The target is the bacterial ribosomal silencing factor RsfS: MKFPTKDLLKKIVNLLEQHKAEDIVVLDLSELSYVTDFFVICTGRSETHLEALAEELEFGLKREGIMVWGVEGRKGGRWILLDYGDIVVHIFTPEGRLFFDLERIWNQARKVEPHSL

The starting binder is a 123-residue nanobody (VHH): QVQLQESGGGLVQAGGSLRLSCTTSGLTFSGFVLSWFRQAPGEEREFVGAINGINGRLDYADSVKGRFTISRDNAKNTFYLQMNSLKTEDTAVYYCAAMNLIPTSDNPGPVYWGQGTQVTVSS

Predicted structure:
């Protein structure tokens, strides 16, 4: 069952905030890409926090019948990616966030205010 | 469509060197983080190192820093893992991956994987 994208986005952001993800940024790619509508980017304090954020996100959405399409990067401690189709969630350590530089790459994308969801 | 193929794996004595290649098609490096992962039997796939295809920054797992080096040849659509001072614990199937920074209709996936190449380090 496909969940409406903006409702899913709100659930993702709420779960990340609840579990203390830092500096959550939502990039609206829908005018720049036909295949991914949003990147959700956030920072975890440590490798352990990254793993906890990913687990809590996956578990919380699974309880509502929303299954992740794929999870990458769990081991290695820099970055975890959760693919929800129209929304891709990137959880970085501070070092990983600087390394990937996604926000600079997508500097033309509109930033969505998390609270406007 | 994006395809990645590893080559250069094999058997090598501890202390030796080996160079892996990842030949790509269907992508431009500047849209991807180009990465190496490895997987030993019964373990999860673990990050080895990466090069950011836009700015050339490098990152390595602590277990390989100073021994492994990632480089690329844009003209050959190939990036490399040079492995020096190999240890028996480096034995694994090595995978290359392209982590998509700029999804398009031609390249919609978030990550593309190679098929893997075996590296065996004997004592």
């Amino acid at each position: 069952m496909k969940f409406p994208t903006k409702d899913l986005l709100k659930k993702i952001v709420n779960l990340l905030e609840q579990h203390k993800a830092e500096d959550i940024v939502v990039l609206d790619l829908s005018e720049l890409s036909y295949v991914t509508d949003f990147f959700v980017i956030c920072t975890g304090r440590s490798e352990t926090h990254l793993e906890a954020l990913a687990e809590e996100l996956e578990f919380g959405l699974k309880r509502e019948g929303i299954m992740v399409w794929g999870v990458e990067g769990r081991k290695g401690g820099r970055w975890i990616l959760l693919d929800y189709g129209d929304i891709v969630v990137h959880i970085f350590t501070p070092e990983g966030r600087l390394f990937f530089d996604l926000e600079r790459i997508w500097n033309q994308a509109r930033k969505v205010e998390p609270h406007s969801l | 469509q994006v395809q990645l193929q590893e080559s250069g794996g094999g058997l090598v004595q501890a202390g030796g060197s080996l160079r892996l290649s990842c030949t790509t098609s269907g992508l431009t490096f500047s849209g991807f983080v180009l990465s190496w992962f490895r997987q030993a039997p019964g373990e999860e796939r673990e990050f080895v190192g990466a090069i950011n295809g836009i700015n050339g920054r490098l990152d390595y797992a602590d277990s390989v820093k100073g021994r492994f080096t990632i480089s690329r040849d844009n003209a050959k659509n190939t990036f490399y893992l040079q492995m020096n001072s190999l240890k028996t614990e480096d034995t694994a199937v090595y995978y290359c991956a392209a982590m998509n920074l700029i999804p398009t209709s031609d390249n919609p996936g978030p990550v593309y994987w190679g098929q893997g190449t075996q590296v065996t380090v004997s004592s």

In the starting complex, CDR1 and CDR2 gather around the target's helical Phe99 and Phe100. CDR3 reaches from target Ile105 and Trp106 across the strand residues Trp79, Leu81 and Asp83 to the loop bearing Ser33, Val35 and Thr36, while the framework meets target Glu72, Lys75 and Arg78. Numbering is sequential along each chain and follows no antibody scheme. All structures and binding effects described here are computed, and none has been tested by experiment.

## Mutant 1: positions 54, 99, 104 and 111

The combination of p.Ile54Leu, p.Met99Phe, p.Thr104Ser and p.Val111Ile is predicted to bind better than the starting design and becomes the parent sequence. Each position keeps its target partners: 54 lies against Ile105, 99 against Trp79 and Phe100, and 111 against Glu72, while 104 only grazes Val35. A phenyl ring at binder position 99 may suit its aromatic neighbors better than a flexible methionine does, but the gain cannot be assigned to any one substitution.

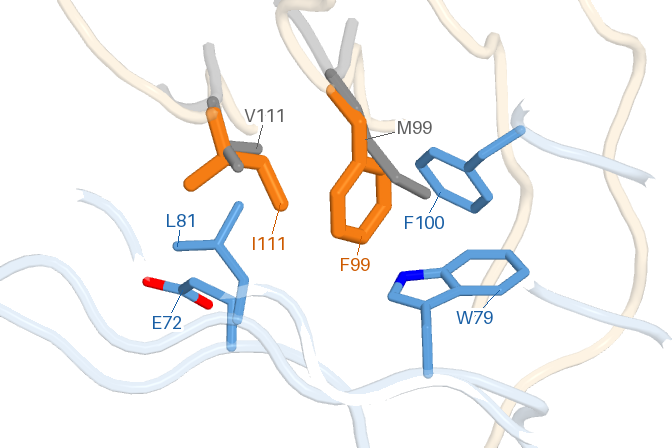
The p.Met99Phe and p.Val111Ile substitutions, old side chains in gray and new in orange, with target Glu72, Trp79, Leu81 and Phe100 in blue. The close-ups each come from a single predicted structure, whose polar contacts are dashed; the text counts only contacts that most of the models share.

## Mutant 2: position 103

In CDR3, p.Pro103Met is disfavored by the calculation. Methionine keeps the backbone hydrogen bond to target Ser33 and the contact with Phe39, but exchanges Thr36 for Val88. Elsewhere, binder Asn55 gains a hydrogen bond to target Asp101, while binder Phe47, Ile102 and Trp113 each lose an interaction. Proline's ring may hold the loop in a shape on which distant contacts depend.

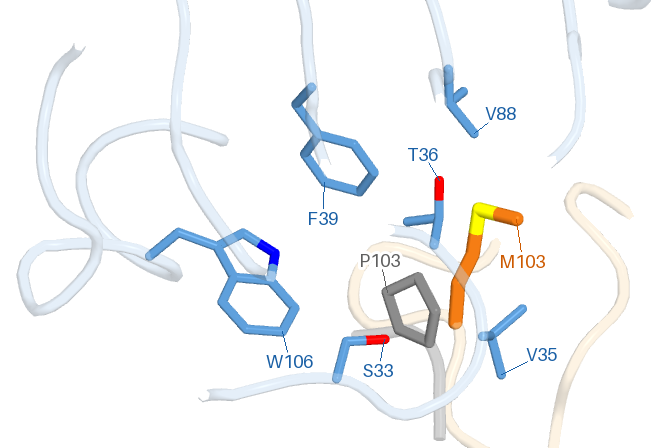
The p.Pro103Met substitution beside target Ser33, Thr36, Phe39 and Val88.

## Mutant 3: position 102

The neighboring p.Ile102Leu is predicted to be deleterious. Either isomer rests on target Ile105 and Trp106, and binder Pro103 gains contact with that tryptophan, but the backbone hydrogen bond between binder Phe47 and target Lys75 disappears. Isoleucine's branching near the backbone may help seat the loop.

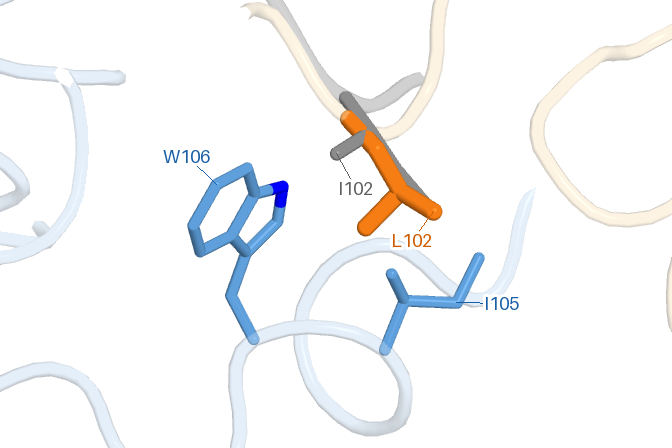
The p.Ile102Leu substitution with target Ile105 and Trp106.

## Mutant 4: position 110

Further along CDR3, p.Pro110Leu is predicted to be neutral and is not retained. Like proline, leucine lies on target Leu81 and Asp83, and it also reaches Val88. Binder Pro103 meanwhile loses contact with target Thr36, so gain and loss may cancel.

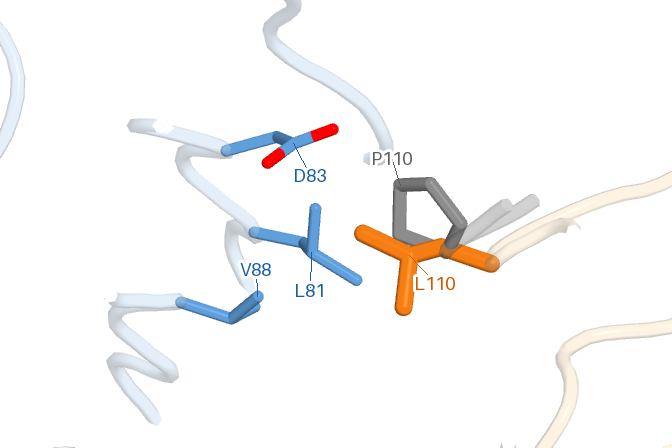
The p.Pro110Leu substitution with target Leu81, Asp83 and Val88.

## Mutant 5: position 35

The CDR1 substitution p.Ser35Ile leaves predicted binding about the same, and the parent sequence stands. Serine scarcely reaches target Trp79, whereas isoleucine packs against it, and binder Phe99 gains contacts with target Leu81 and His90. The contacts do not explain why this extra packing brings no advantage.

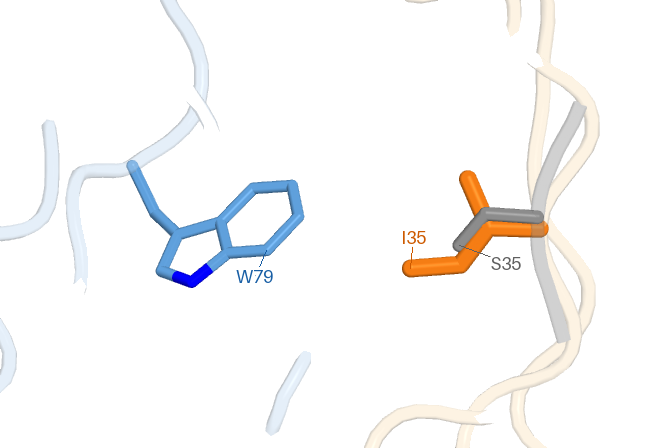
The p.Ser35Ile substitution next to target Trp79.

## Mutant 6: position 52

With p.Asn52Val in CDR2, the nanobody is predicted to bind far worse. The asparagine lies against target Phe99 and hydrogen-bonds to the backbone of target Phe99 and Phe100, whereas the mutant cannot be placed reliably. Valine's side chain cannot form hydrogen bonds, which suggests that a polar anchor is lost.

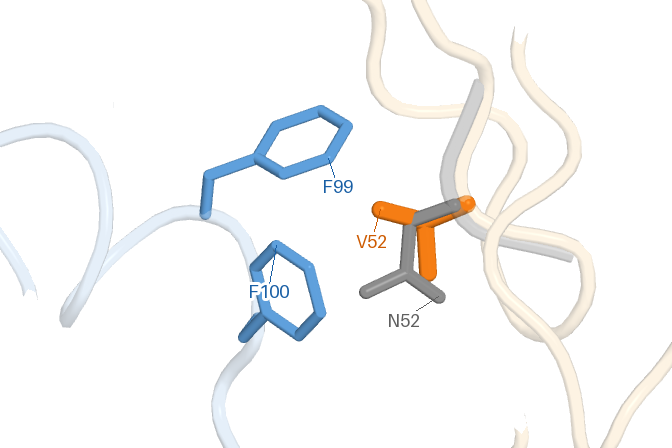
The p.Asn52Val mutant laid onto the earlier design's pose, with target Phe99 and Phe100.

## Mutant 7: positions 52, 59, 101 and 103

Together, p.Asn52Arg, p.Asp59Leu, p.Leu101Tyr and p.Pro103Trp are strongly disfavored by the calculation, and no dependable complex emerges. In the parent sequence, Asp59 forms a salt bridge with target Arg78, and Leu101 nestles among target Phe100, Leu102 and Ile105. Losing that charge, replacing the Asn52 amide and crowding CDR3 with large rings could each contribute.

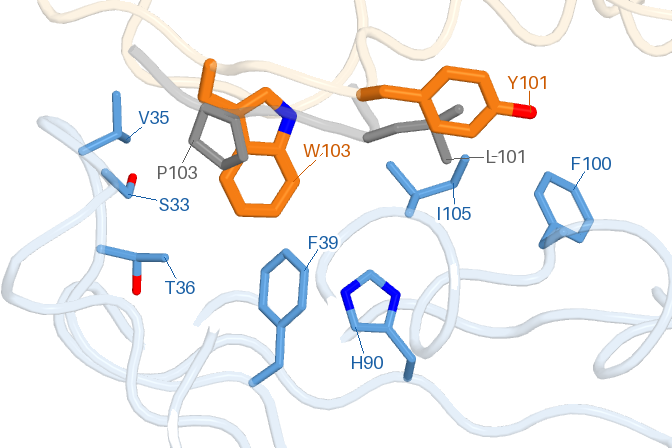
The p.Pro103Trp and p.Leu101Tyr substitutions among target Ser33, Thr36, Phe39, Phe100 and Ile105.

## Mutant 8: position 103

On its own, p.Pro103Leu is predicted to be strongly deleterious. Proline fits against target Thr36 and Phe39, but with leucine the binding mode becomes uncertain. Taken with the methionine result, this suggests that hydrophobicity cannot stand in for proline's compact shape and restricted backbone.

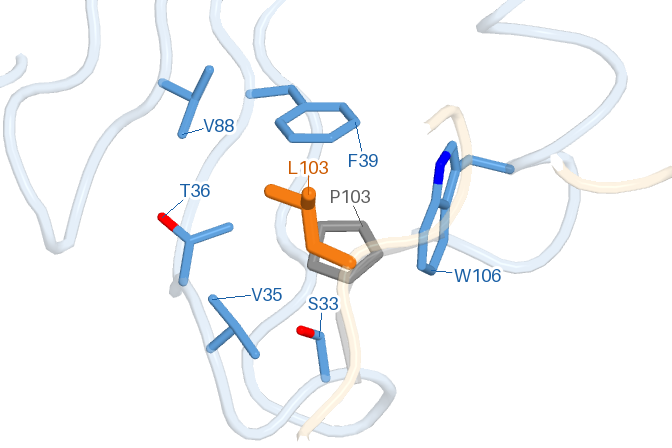
The p.Pro103Leu substitution near target Ser33, Thr36, Phe39 and Val88.

## Mutant 9: positions 58, 99, 103 and 110

A mutant carrying p.Leu58His, p.Phe99Trp, p.Pro103Arg and p.Pro110Phe is predicted to bind worse. Binder position 58 stays peripheral, Trp99 keeps the same aromatic partners, and Phe110 adds target Val88. Binder Arg103 gives up target Ser33 and Phe39 for contact with Val35 and a hydrogen bond to Thr36. The framework also loses interactions with target Lys75 and Glu72. Replacing Pro103 is a plausible cause, though it is not isolated here.

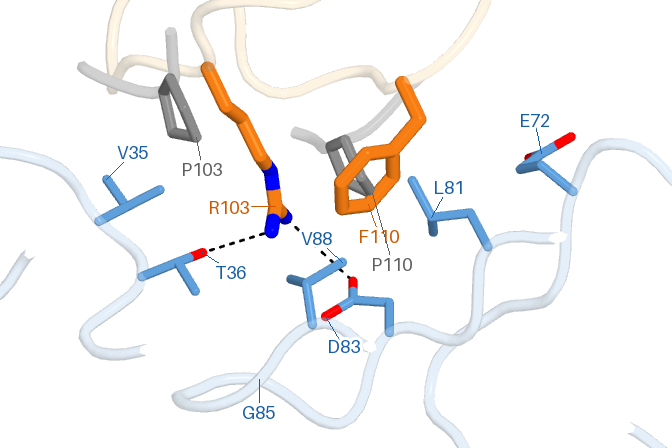
The p.Pro103Arg and p.Pro110Phe substitutions with target Val35, Thr36, Leu81, Asp83 and Val88.

## Mutant 10: positions 58, 59, 99 and 103

The set p.Leu58Tyr, p.Asp59Glu, p.Phe99Met and p.Pro103His is heavily disfavored by the calculation, leaving no trustworthy contacts to inspect. Methionine restores the starting residue, and glutamate keeps the charge that pairs with target Arg78, although on a longer chain. Suspicion again falls on the loss of Pro103, but the four effects cannot be separated.

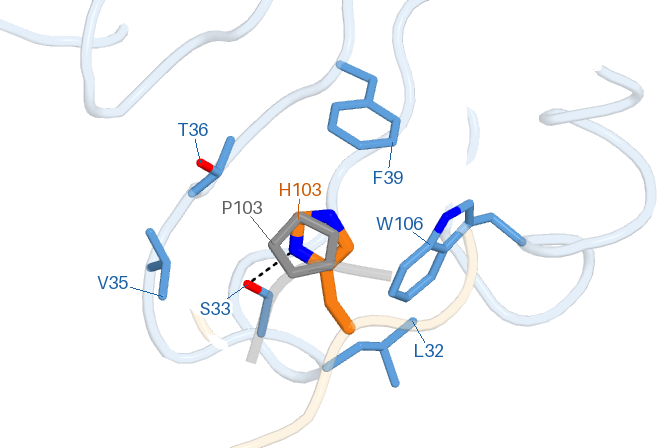
The p.Pro103His substitution beside target Ser33, Thr36, Phe39 and Trp106.

## Mutant 11: positions 33, 51, 58 and 101

Combining p.Val33Asp, p.Ile51Phe, p.Leu58Ala and p.Leu101Val gives a nanobody predicted to bind far worse, with no well-defined orientation. In the parent sequence, Val33 sits on target Phe99 and Phe100, while binder Ile51 and Leu58 only brush the site. Burying a carboxylate against those rings would probably be costly, and a shorter side chain at 101 may underfill its hydrophobic niche, but neither is tested alone.

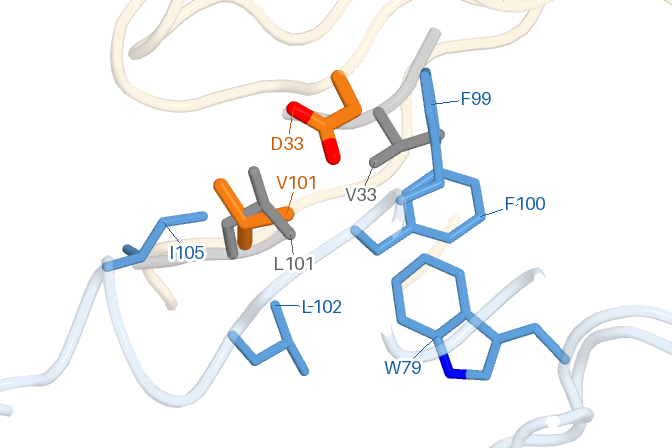
The p.Leu101Val and p.Val33Asp substitutions with target Trp79, Phe99, Phe100, Leu102 and Ile105.

## Mutant 12: position 50

In CDR2, p.Ala50Tyr is predicted to be deleterious. Alanine touches only target Phe99, and tyrosine extends to Phe100 as well, yet binder Phe47 loses its backbone hydrogen bond to target Lys75. The large ring may wedge the nearby framework away from the target.

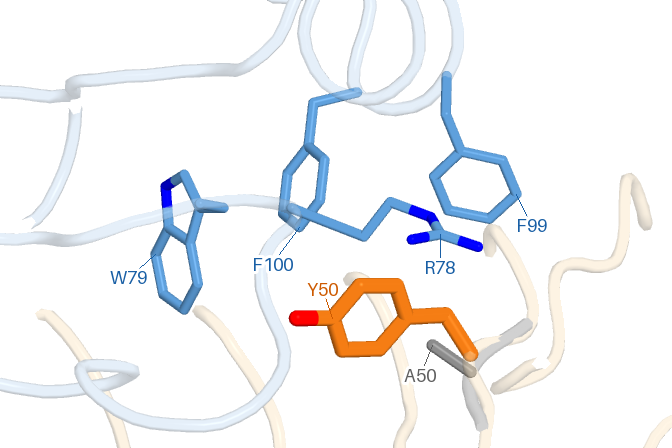
The p.Ala50Tyr substitution among target Arg78, Trp79, Phe99 and Phe100.

## Mutant 13: positions 55, 101, 104 and 111

The substitutions p.Asn55His, p.Leu101Phe, p.Ser104His and p.Ile111Tyr are jointly predicted to be strongly deleterious, and the modeled complex is too uncertain to interpret. In the parent sequence, Asn55 and Ser104 are marginal to the interface, whereas Leu101 is enclosed by hydrophobic target residues and Ile111 lies on target Glu72. Rings may be too bulky at these packed positions, though no single cause is established.

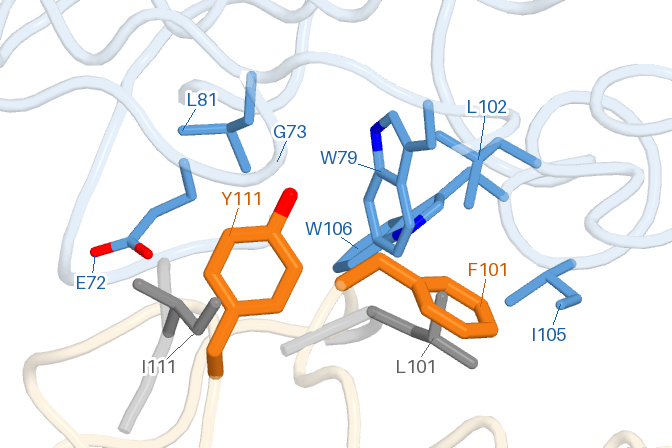
The p.Leu101Phe and p.Ile111Tyr substitutions with target Glu72, Trp79, Leu102, Ile105 and Trp106.

## Mutant 14: position 108

The CDR3 mutant p.Pro108Val is predicted to bind worse. Both residues rest on target Val35 and nothing changes elsewhere, so the contacts offer no explanation. A loss of loop rigidity is one possibility.

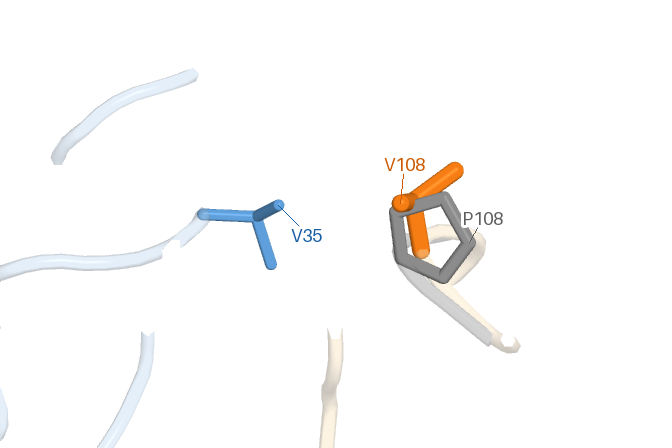
The p.Pro108Val substitution next to target Val35.

## Mutant 15: position 99

Introducing p.Phe99Lys into CDR3 is strongly disfavored by the calculation. The binder's phenylalanine packs against target Trp79 and Phe100, whereas the lysine mutant finds no convincing placement. Since methionine and tryptophan also make those contacts, the likely difficulty is burying a charge in a nonpolar patch.

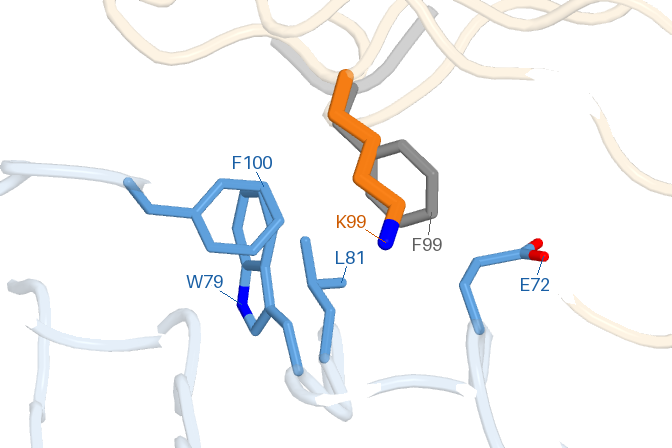
The binder's p.Phe99Lys substitution with target Glu72, Trp79, Leu81 and Phe100.

## Mutant 16: position 102

With p.Ile102Tyr, the nanobody is predicted to bind worse. Tyrosine still meets target Ile105 and Trp106, but the adjacent binder Leu101 loses touch with target Leu102. As with leucine at this position, keeping the same partners seems insufficient without isoleucine's shape.

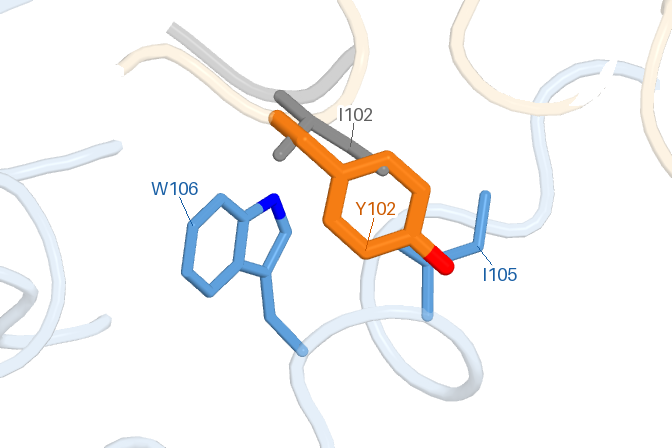
The p.Ile102Tyr substitution beside target Ile105 and Trp106.

## Mutant 17: position 109

The CDR3 substitution p.Gly109Arg is predicted to be beneficial and joins the parent sequence. Neither glycine nor arginine makes a persistent contact with the target, so direct interactions do not account for the gain. Replacing a flexible glycine between two prolines might steady the loop.

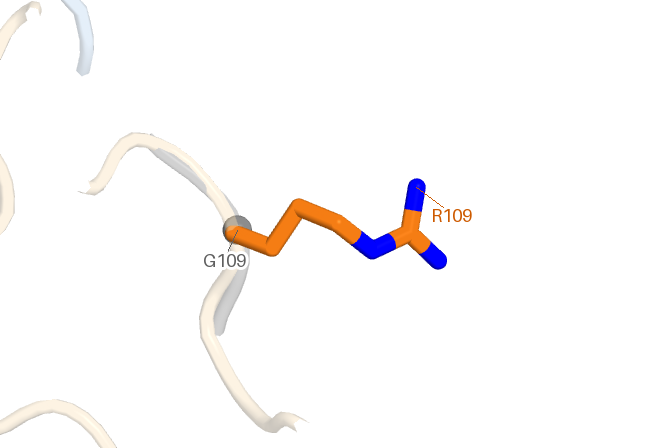
The p.Gly109Arg substitution, with no target residue near enough to be drawn.

## Mutant 18: positions 57, 102, 104 and 110

On the new parent sequence, p.Arg57Tyr, p.Ile102Leu, p.Ser104Asp and p.Pro110Leu are together disfavored by the calculation and are not kept. Binder Tyr57 stays on target Phe99 but lacks arginine's hydrogen bond to the target Leu98 backbone. Binder Leu110 trades target Leu81 for Val88, and Pro103 loses target Thr36. Binder positions 102 and 104 keep their partners. The missing hydrogen bond may contribute, as may p.Ile102Leu, which is disfavored alone in mutant 3.

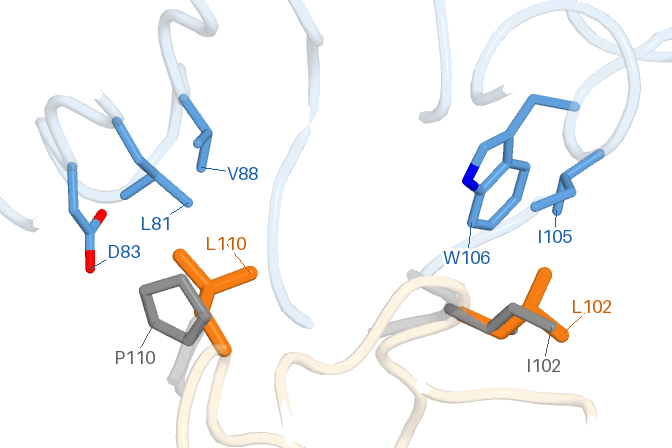
The p.Pro110Leu and p.Ile102Leu substitutions with target Leu81, Asp83, Val88, Ile105 and Trp106.

## The final design and the preferences of RsfS

The best design overall is mutant 17: QVQLQESGGGLVQAGGSLRLSCTTSGLTFSGFVLSWFRQAPGEEREFVGAINGLNGRLDYADSVKGRFTISRDNAKNTFYLQMNSLKTEDTAVYYCAAFNLIPSSDNPRPIYWGQGTQVTVSS

It carries p.Ile54Leu, p.Met99Phe, p.Thr104Ser, p.Gly109Arg and p.Val111Ile and is predicted to bind far better than the starting nanobody, with moderate confidence in the modeled interface.

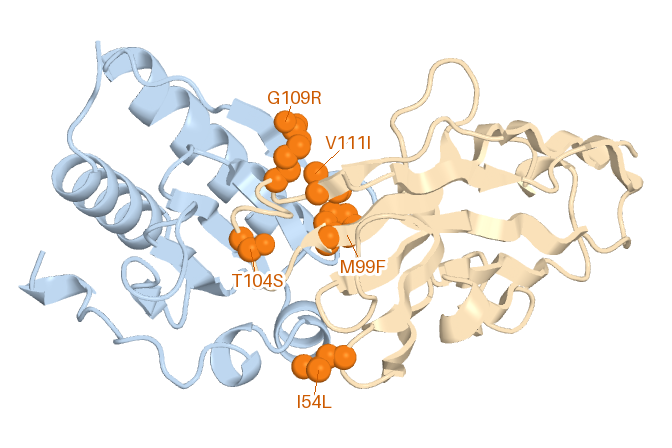
The final complex, with the target in pale blue, the binder in pale orange and the side chains that differ from the start as orange spheres.

The predictions favor closely fitting nonpolar side chains over the target's aromatic surface: binder Val33 and a small Ala50 on target Phe99, binder Phe99 on target Trp79, and binder Leu101 and Ile102 around target Ile105 and Trp106. Polar anchors accompany this core. Binder Asn52 and Arg57 hydrogen-bond to the target's helical backbone, Asp59 pairs with target Arg78, and framework Phe47 and Trp113 hydrogen-bond to target Lys75 and Glu72, respectively. Of all these binder positions, only 50, 52, 99 and 102 are tested singly.

The calculation also favors prolines at CDR3 positions 103 and 108 and arginine over glycine at 109, perhaps for the sake of loop shape, while tolerating isoleucine at 35 and leucine at 110. It argues against placing charge on the aromatic patch, adding bulk at 50, or replacing Asn52, Ile102 or Pro103. Extra contacts alone bring no predicted benefit in these mutants, particularly when an existing backbone hydrogen bond is lost along the way.